# Design review: a minibinder for a Planctomycetota Fe-S oxidoreductase

The binder covers a surface of this Planctomycetota Fe-S oxidoreductase made largely of loops and short helices. It includes a hollow lined with cysteines and tryptophans, a neighboring hydrophobic ridge, and a strand edge carrying aromatic and basic side chains. The binder is a helical protein of 94 residues with a loop at each end. All structures and outcomes here are a model's predictions, and none has been measured.

Target sequence: MKILSQRPWYAEGLAFECIRCGRCCAGPEEGYVWIGKGEIDKLAEFLKLSVEEVHRRYLRRVGRRFSLLETPETKDCIFLGYTPDGRSSCTIYPVRPTQCRTWPFWPLNLISPAAWSAAGLRCPGINRGPLRPLDEIQQRRERTST

Starting binder: KPPHHYSLKSLKKLFKILVKELNLDDKEYKKLVDEFLNAKTIKEMKKAAKKLKKFLEENYERFKKGSSDPEEFKEKASHMVEFAEEVIKMEDVQ

Structure prediction before any mutation:
């Protein structure tokens, strides 16, 4: 028996604005930033490197997929950098993989108001900025995939 | 960079929130909650999530009828089932 099929609790929208703080790029836990072929091509163009060099320097193969590398000691994304004033940021922001572009509207953050609030402890952009309507939230939720 | 959605630790933290909200006093349910919390790999966690989802779906009407607030139960049970479904979809990477 199916107990789903409710109007989402976020139907009236959620406030969000990325402040480019890079906190979603930081460890301490290991993770994966999945990156597909088209995204690798865009990344190579952005970095002015060959695709082979991008693979060698910045990617690892995990099963049938590729992930961005992490700094071994911190488990930070390899593209987490710092501005001159010492604040963290993503150094590849214009070409971020889809996974990073859809944050924070991932299915697990959207499970309940409590889950959303928990994501807000990590991401200062949550509950900040313009109200994102339901259709925008659902589009980004759908794009978040393996 | 968020991890592949969540780490095992962050998934357990979110799971505990949902367990508290659903607040079921059932012996078999509590065993399944413990199995999820004791998972040491995504593969083990997916297995525990499948069992929990099946259990909640099979016993939904019984728990709803026994609840002091059936509408709240419906809402919180749906959150837990959706959470389990998302865990089940995860890649089996270490």
């Amino acid at each position: 028996m199916k107990i789903l099929s409710q109007r989402p609790w976020y139907a009236e929208g959620l406030a969000f604005e990325c402040i480019r703080c890079g906190r979603c790029c930081a460890g301490p836990e290991e993770g994966y930033v999945w990156i597909g072929k088209g995204e690798i091509d865009k990344l190579a163009e952005f970095l002015k490197l060959s695709v082979e060099e991008v693979h060698r320097r910045y990617l690892r193969r995990v099963g049938r997929r590729f992930s961005l590398l992490e700094t071994p000691e911190t488990k930070d994304c390899i593209f987490l950098g710092y501005t001159p004033d010492g604040r963290s940021s993503c150094t590849i922001y214009p070409v971020r993989p889809t996974q990073c572009r859809t944050w924070p509207f991932w299915p697990l953050n959207l499970i309940s108001p409590a889950a959303w609030s928990a994501a807000g402890l990590r991401c200062p952009g949550i509950n900040r900025g313009p109200l994102r309507p339901l259709d925008e939230i659902q589009q980004r939720r759908e794009r978040t995939s393996t | 960079k968020p991890p592949h959605h969540y780490s095992l630790k962050s998934l357990k933290k979110l799971f505990k929130i949902l367990v508290k909200e659903l607040n079921l006093d059932d012996k078999e349910y509590k065993k399944l909650v413990d199995e999820f919390l004791n998972a040491k790999t995504i593969k083990e966690m997916k297995k525990a999530a499948k069992k929990l989802k099946k259990f909640l779906e099979e016993n939904y009407e019984r728990f709803k009828k026994g609840s002091s607030d059936p509408e709240e139960f419906k809402e919180k049970a749906s959150h837990m089932v959706e959470f389990a479904e998302e865990v089940i979809k995860m890649e089996d990477v270490q």

Each variant adds its swaps to the working design, meaning the best one so far, and is compared with it. Swap positions always refer to the binder.

## The hydrophobic ridge and the arginine patch

Variant 1 swaps L to F at position 14 and E to D at position 91, and is less likely to bind, by the model. In the first helix, L14 rests against the target's L108 and A115, and the larger ring also reaches I111. Near the C-terminus, D91 keeps the salt bridge to the target's R65 and adds one to R64, along with a backbone hydrogen bond to T146. These added contacts do not explain the decline, and the starting design stays.

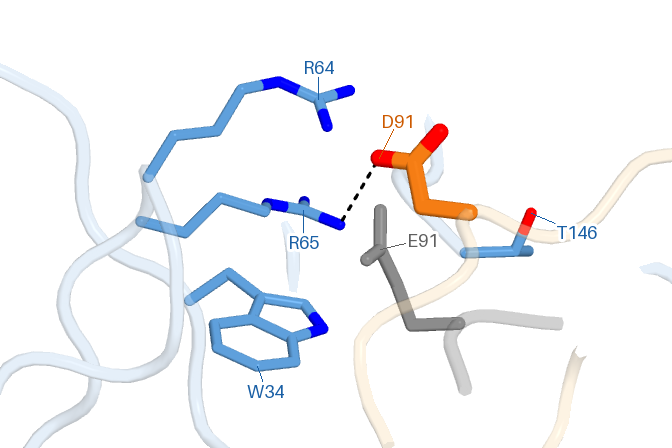
E to D at position 91 beside the target's W34, R64, R65 and T146, with the old side chain gray, the new one orange and target residues blue. Here and below, any dashes link polar atoms that lie close in one sampled model; only those that persist from model to model count as bonds in the text.

Variant 2, with E to L at position 61 and H to V at position 79, leaves predicted binding about level. The third helix loses the contact between E61 and the target's M1. In the fourth helix, valine covers the target's I111 and S112 as histidine did, suggesting that a small nonpolar group can fill this role. Neither swap is kept.

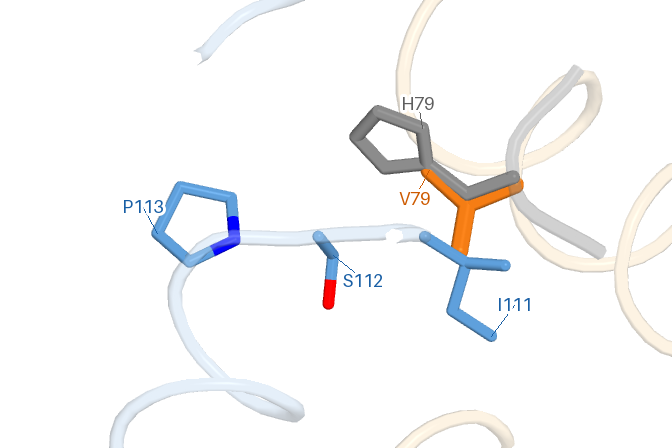
H to V at position 79, with the target's I111, S112 and P113.

Variant 3 changes Y to R at position 6 and S to T at position 7, and the model finds it about as likely to bind. In the N-terminal loop, Y6 lies against the target's L108 and hydrogen-bonds to N109, while S7 hydrogen-bonds to the target's E29. The replacements give these up, with arginine only grazing the target's Q99, T144 and T146 and threonine brushing E30. The contacts leave unclear why this costs so little. The working design stands.

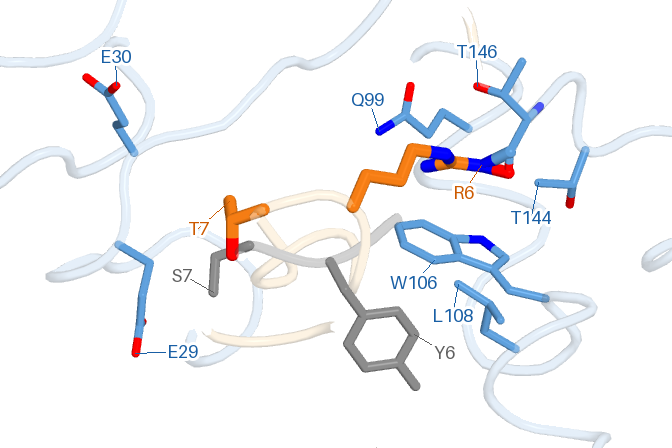
Y to R at position 6 and S to T at position 7, among the target's E29, E30, Q99, W106, L108, T144 and T146.

Swapping E to D at position 82 and E to I at position 91 gives variant 4, with no real change in the prediction. Either acid at 82, in the fourth helix, only skims the target's I111. Isoleucine at 91 trades the salt bridge for nonpolar contact with the target's W34 and R65, which may be an even exchange. Both swaps are dropped.

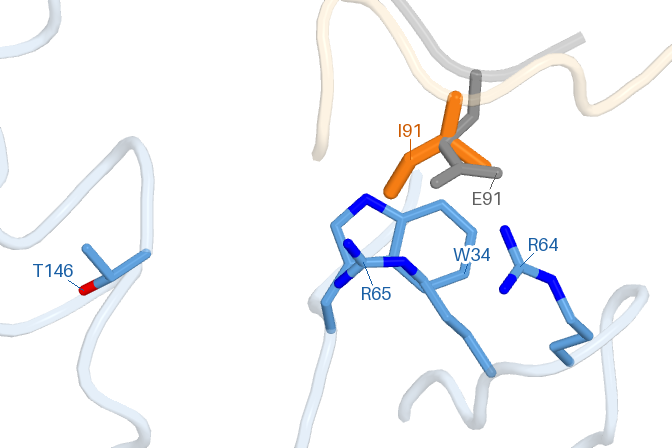
E to I at position 91, near the target's W34, R64, R65 and T146.

## The cysteine hollow and its surroundings

Variant 5 swaps P to S at position 2 and Y to F at position 6, and the model rates it more likely to bind. P2 sat in the hollow formed by the target's C24, C100, W103 and W106, whereas serine makes only glancing contacts. The binder's P3 now meets the target's W106, and its S10 hydrogen-bonds to E29. F6 gives up the bond to the target's N109 but lies against both W106 and L108. A more flexible loop may be settling differently, though neither swap can be credited alone. This becomes the working design.

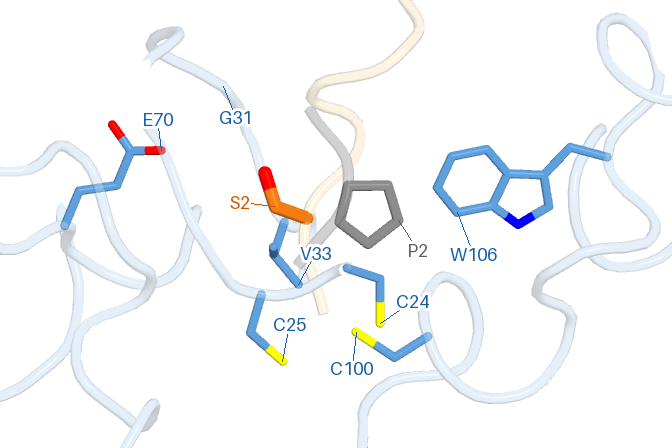
P to S at position 2, with the target's C24, C25, G31, V33, E70, C100 and W106.

In variant 6, Y to I at position 60 and E to M at position 82 leave the predicted chance of binding much the same. The third helix loses the contact of Y60 with the target's I3, while methionine settles against the target's I111 more fully than glutamate did. The effects may be small or may cancel, and neither swap carries forward.

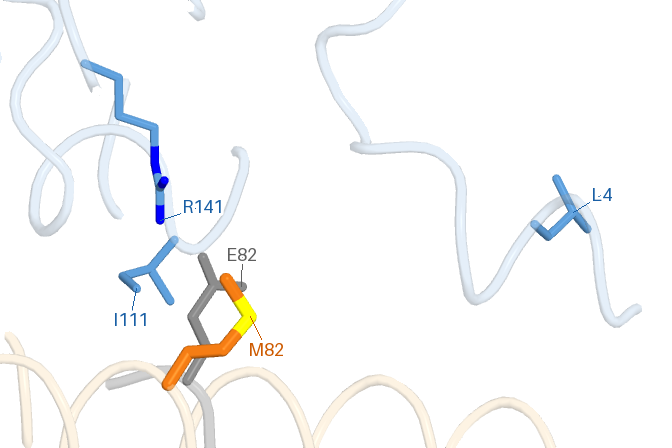
E to M at position 82, beside the target's L4, I111 and R141.

Variant 7 combines K to G at position 1, H to K at position 4 and H to T at position 5. By the model, it is more likely to bind. Position 1 makes only light contact before and after. Where H4 merely skirted the target, K4 forms a salt bridge with its E70, hydrogen-bonds to the backbone of E29 and K75, and runs along G31, Y32 and V33. Lysine's long chain and charged tip suit this mix of nonpolar surface and acid.

Position 5 leaves the target's W103 and R122, and the threonine lies against Y32 and W34, pairing backbone to backbone with Y32. The binder's S2 gains the target's C100 and its P3 gains C24 and W103, although its E86 loses the salt bridge to R141. The loop appears better anchored as a whole, and all three swaps enter the working design.

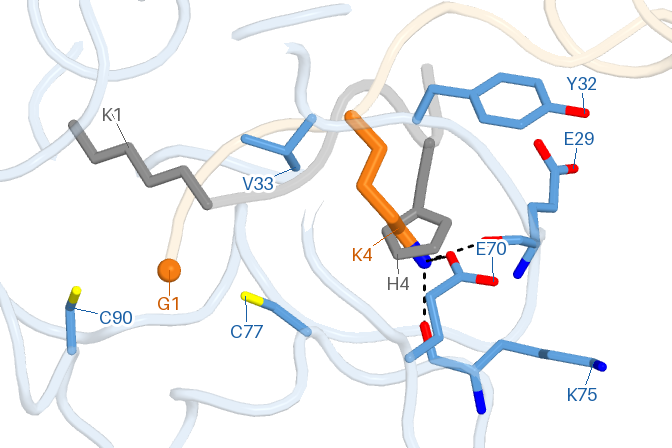
H to K at position 4 and K to G at position 1, with the old binder laid onto the new pose, near the target's E29, Y32, V33, E70, K75, C77 and C90.

## Along the ridge and out to the edges

Variant 8, with F to Y at position 6 and K to R at position 74, is about as likely to bind in the model. Tyrosine keeps the ring against the target's W106 and L108 and restores the hydrogen bond to N109, apparently without net benefit. Either base at 74, in the fourth helix, only brushes the target's N-terminal segment. The working design is unchanged.

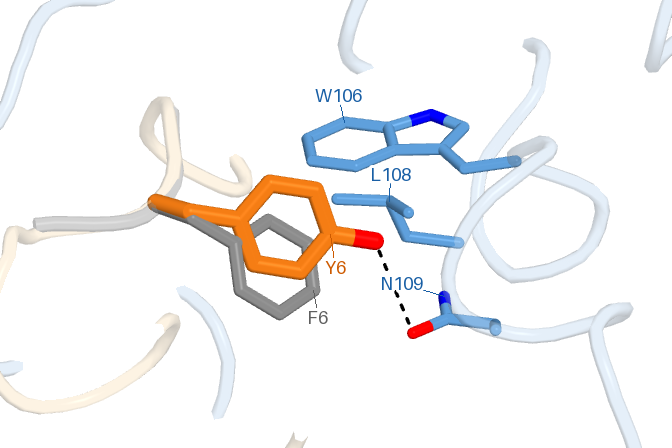
F to Y at position 6, with the target's W106, L108 and N109.

Variant 9 swaps K to R at position 9, Y to W at position 60 and E to K at position 91, and predicted binding holds steady. R9, in the first helix, adds a salt bridge to the target's E29, while W60 meets the target's M1 in place of I3. The charge reversal at 91 removes the salt bridges now made with the target's R64 and R65, along with contact at W34. Exposed charge pairs often contribute little because water competes for them, which may apply here. No swap is retained.

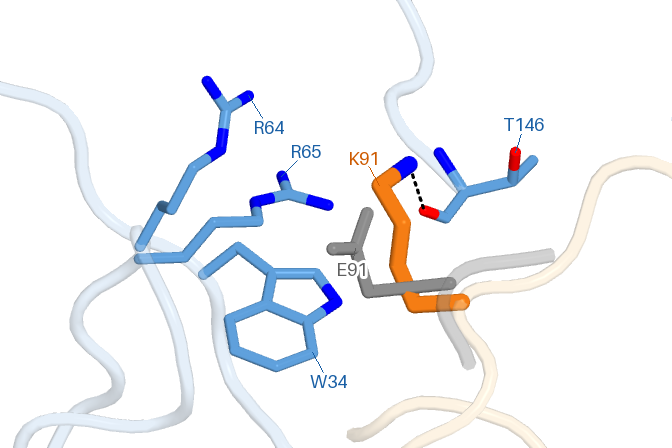
E to K at position 91, beside the target's W34, R64, R65 and T146.

Variant 10 changes F to V at position 6 and E to F at position 82, and is far less likely to bind, by the model. Valine still touches the target's L108 but no longer reaches W106. The binder's S2, P3 and L14 also lose the target's C100, W103 and L108, respectively. F82 gains contact with the target's L4, I111 and R141. The short side chain may loosen the loop, or the new ring may push the binder out of position, and this variant cannot separate the two. It is set aside.

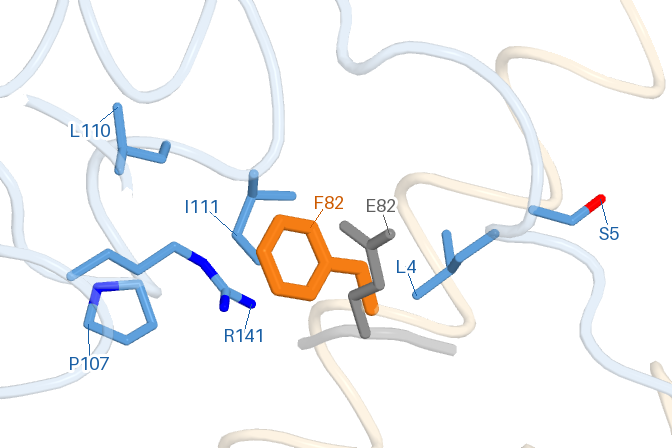
E to F at position 82, among the target's L4, S5, P107, L110, I111 and R141.

With L to H at position 18 and H to Y at position 79, variant 11 comes out more likely to bind in the model. H18, in the first helix, keeps leucine's contact with the target's I111 and adds a hydrogen bond to S112. Y79 gives up a hydrogen bond to the backbone of the target's I111 but extends across I111, S112 and P113, and aromatic rings often sit well against proline. The binder's E86 also regains its salt bridge to the target's R141. The pair plausibly suits this partly polar end of the ridge, and both join the working design.

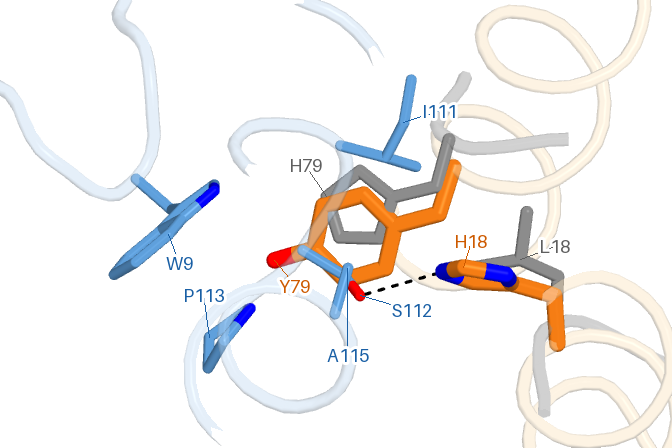
H to Y at position 79 and L to H at position 18, with the target's W9, I111, S112, P113 and A115.

Variant 12 swaps P to I at position 3 and Y to M at position 60, with little effect on the prediction. Isoleucine fills the same hollow as proline and keeps its backbone hydrogen bond to the target's Q99. It also reaches the target's C25 and, having a backbone NH that proline lacks, bonds to the backbone of C24. Possibly offsetting this, the binder's K4 loses the target's V33, S7 loses E29, and position 60 loses the target's I3. The working design stays.

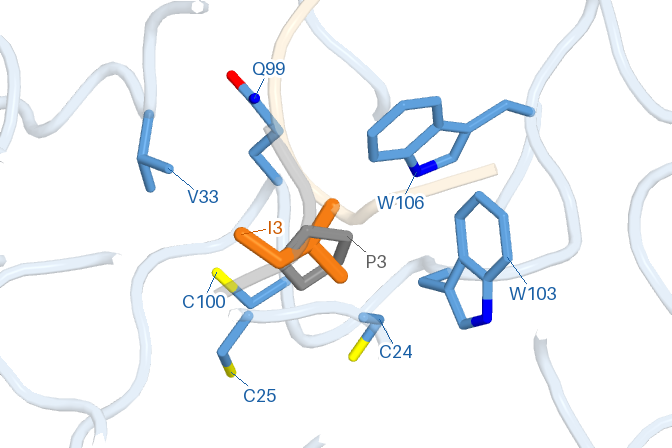
P to I at position 3, surrounded by the target's C24, C25, V33, Q99, C100, W103 and W106.

For variant 13, E to A at position 57 and Y to F at position 79 make binding neither more nor less likely, by the model. E57, in the third helix, only grazed the target's K2, and alanine makes no lasting contact. F79 covers the target's I111, S112 and P113 just as tyrosine does, so the hydroxyl seems dispensable. Neither swap is adopted.

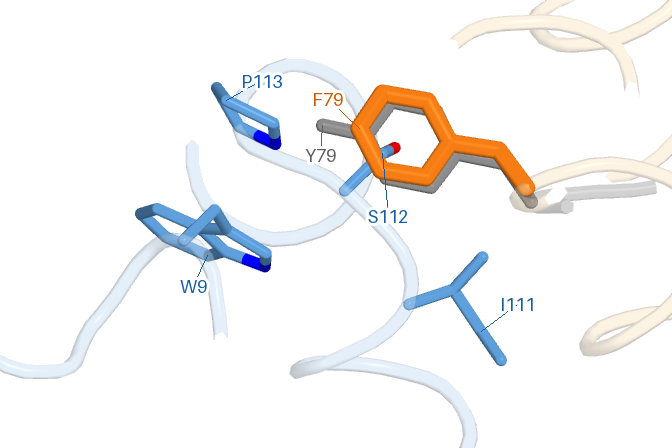
Y to F at position 79, near the target's W9, I111, S112 and P113.

Variant 14 brings Y to H at position 60, E to M at position 61 and E to K at position 91, and modelled binding is again about even. H60 loses the target's I3, and neither residue at 61 holds a steady contact. K91 touches the target's T146 in place of the bridges to R64 and R65, this time with no new arginine at position 9 to compensate. These sites look peripheral, and the swaps are dropped.

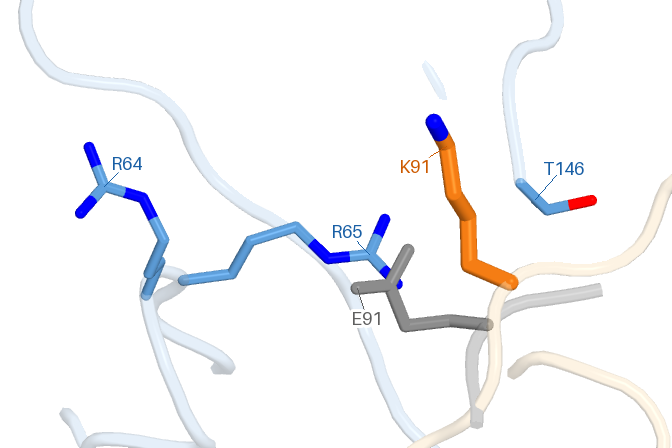
E to K at position 91, with the target's R64, R65 and T146.

Variant 15 swaps F to Y at position 6 and L to Y at position 14, and the model judges it less likely to bind. Both tyrosines keep their predecessors' nonpolar contacts and hydrogen-bond to the target's N109, but the binder's H18 loses its bond to the target's S112 and S7 loses contact with E29. Since tyrosine at 6 was tolerated in variant 8, suspicion falls on position 14. A ring there may crowd the first helix against the target's L108 and A115, which would also fit variant 1. The working design is kept.

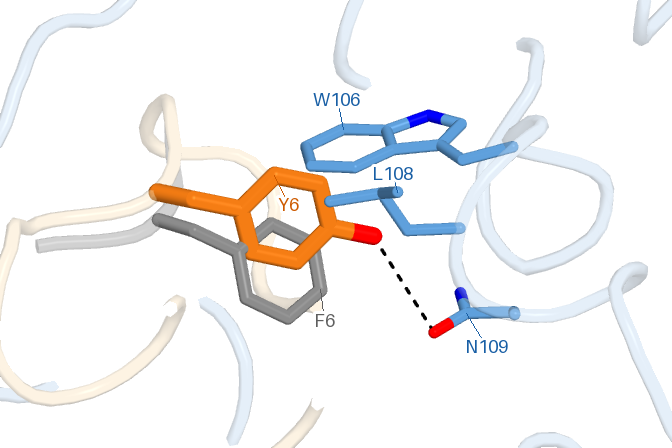
F to Y at position 6, beside the target's W106, L108 and N109.

Variant 16, with E to I at position 21 and Y to F at position 79, is about as likely to bind as the working design, by the model. In the first helix, E21 lightly touches the target's S112 and A114, and isoleucine brushes only A114. F79 again preserves tyrosine's contacts with the target's I111, S112 and P113. Neither swap is taken up.

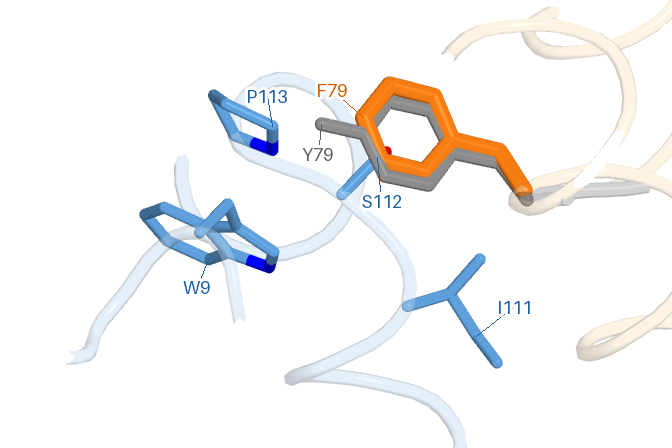
Y to F at position 79, with the target's W9, I111, S112 and P113.

## The whole interface

The best design overall is variant 11, which carries the swaps of variants 5 and 7 as well as its own. The model finds it far more likely to bind than the starting design and is confident in its interface.

Final binder: GSPKTFSLKSLKKLFKIHVKELNLDDKEYKKLVDEFLNAKTIKEMKKAAKKLKKFLEENYERFKKGSSDPEEFKEKASYMVEFAEEVIKMEDVQ

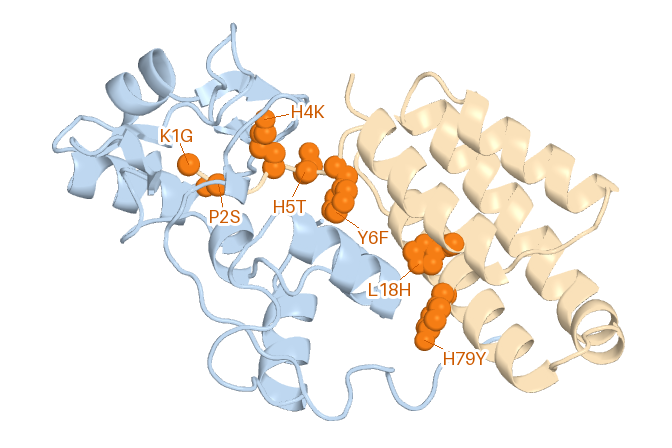
The final complex, with the target pale blue, the binder pale orange and side chains that differ from the start shown as orange spheres.

The predictions favor an N-terminal loop fitted closely to the target's hollow. Binder position 3 takes a nonpolar residue, proline or isoleucine, among the target's C24, C100, W103 and W106. The favored loop begins with glycine and serine, with lysine at 4 reaching the target's E70 and threonine at 5 pairing with Y32. Phenylalanine or tyrosine at 6 spans the target's W106 and L108. These residues arrived in groups, so their individual shares are uncertain.

On the ridge, the predictions favor leucine at binder position 14, histidine at 18 to bond with the target's S112, and tyrosine or phenylalanine at 79 to cover I111 through P113. The binder's F83 and E86 also contact the ridge and its V93 meets the target's Y32, W34 and V62, but these were never swapped.

Binder positions 21, 57, 60, 61, 74 and 91 appear tolerant, and extra salt bridges at the edges bring no evident predicted gain. The choices to avoid are an aromatic ring at 14, which appears only in variants predicted to bind less well, and above all the pairing of valine at 6 with phenylalanine at 82.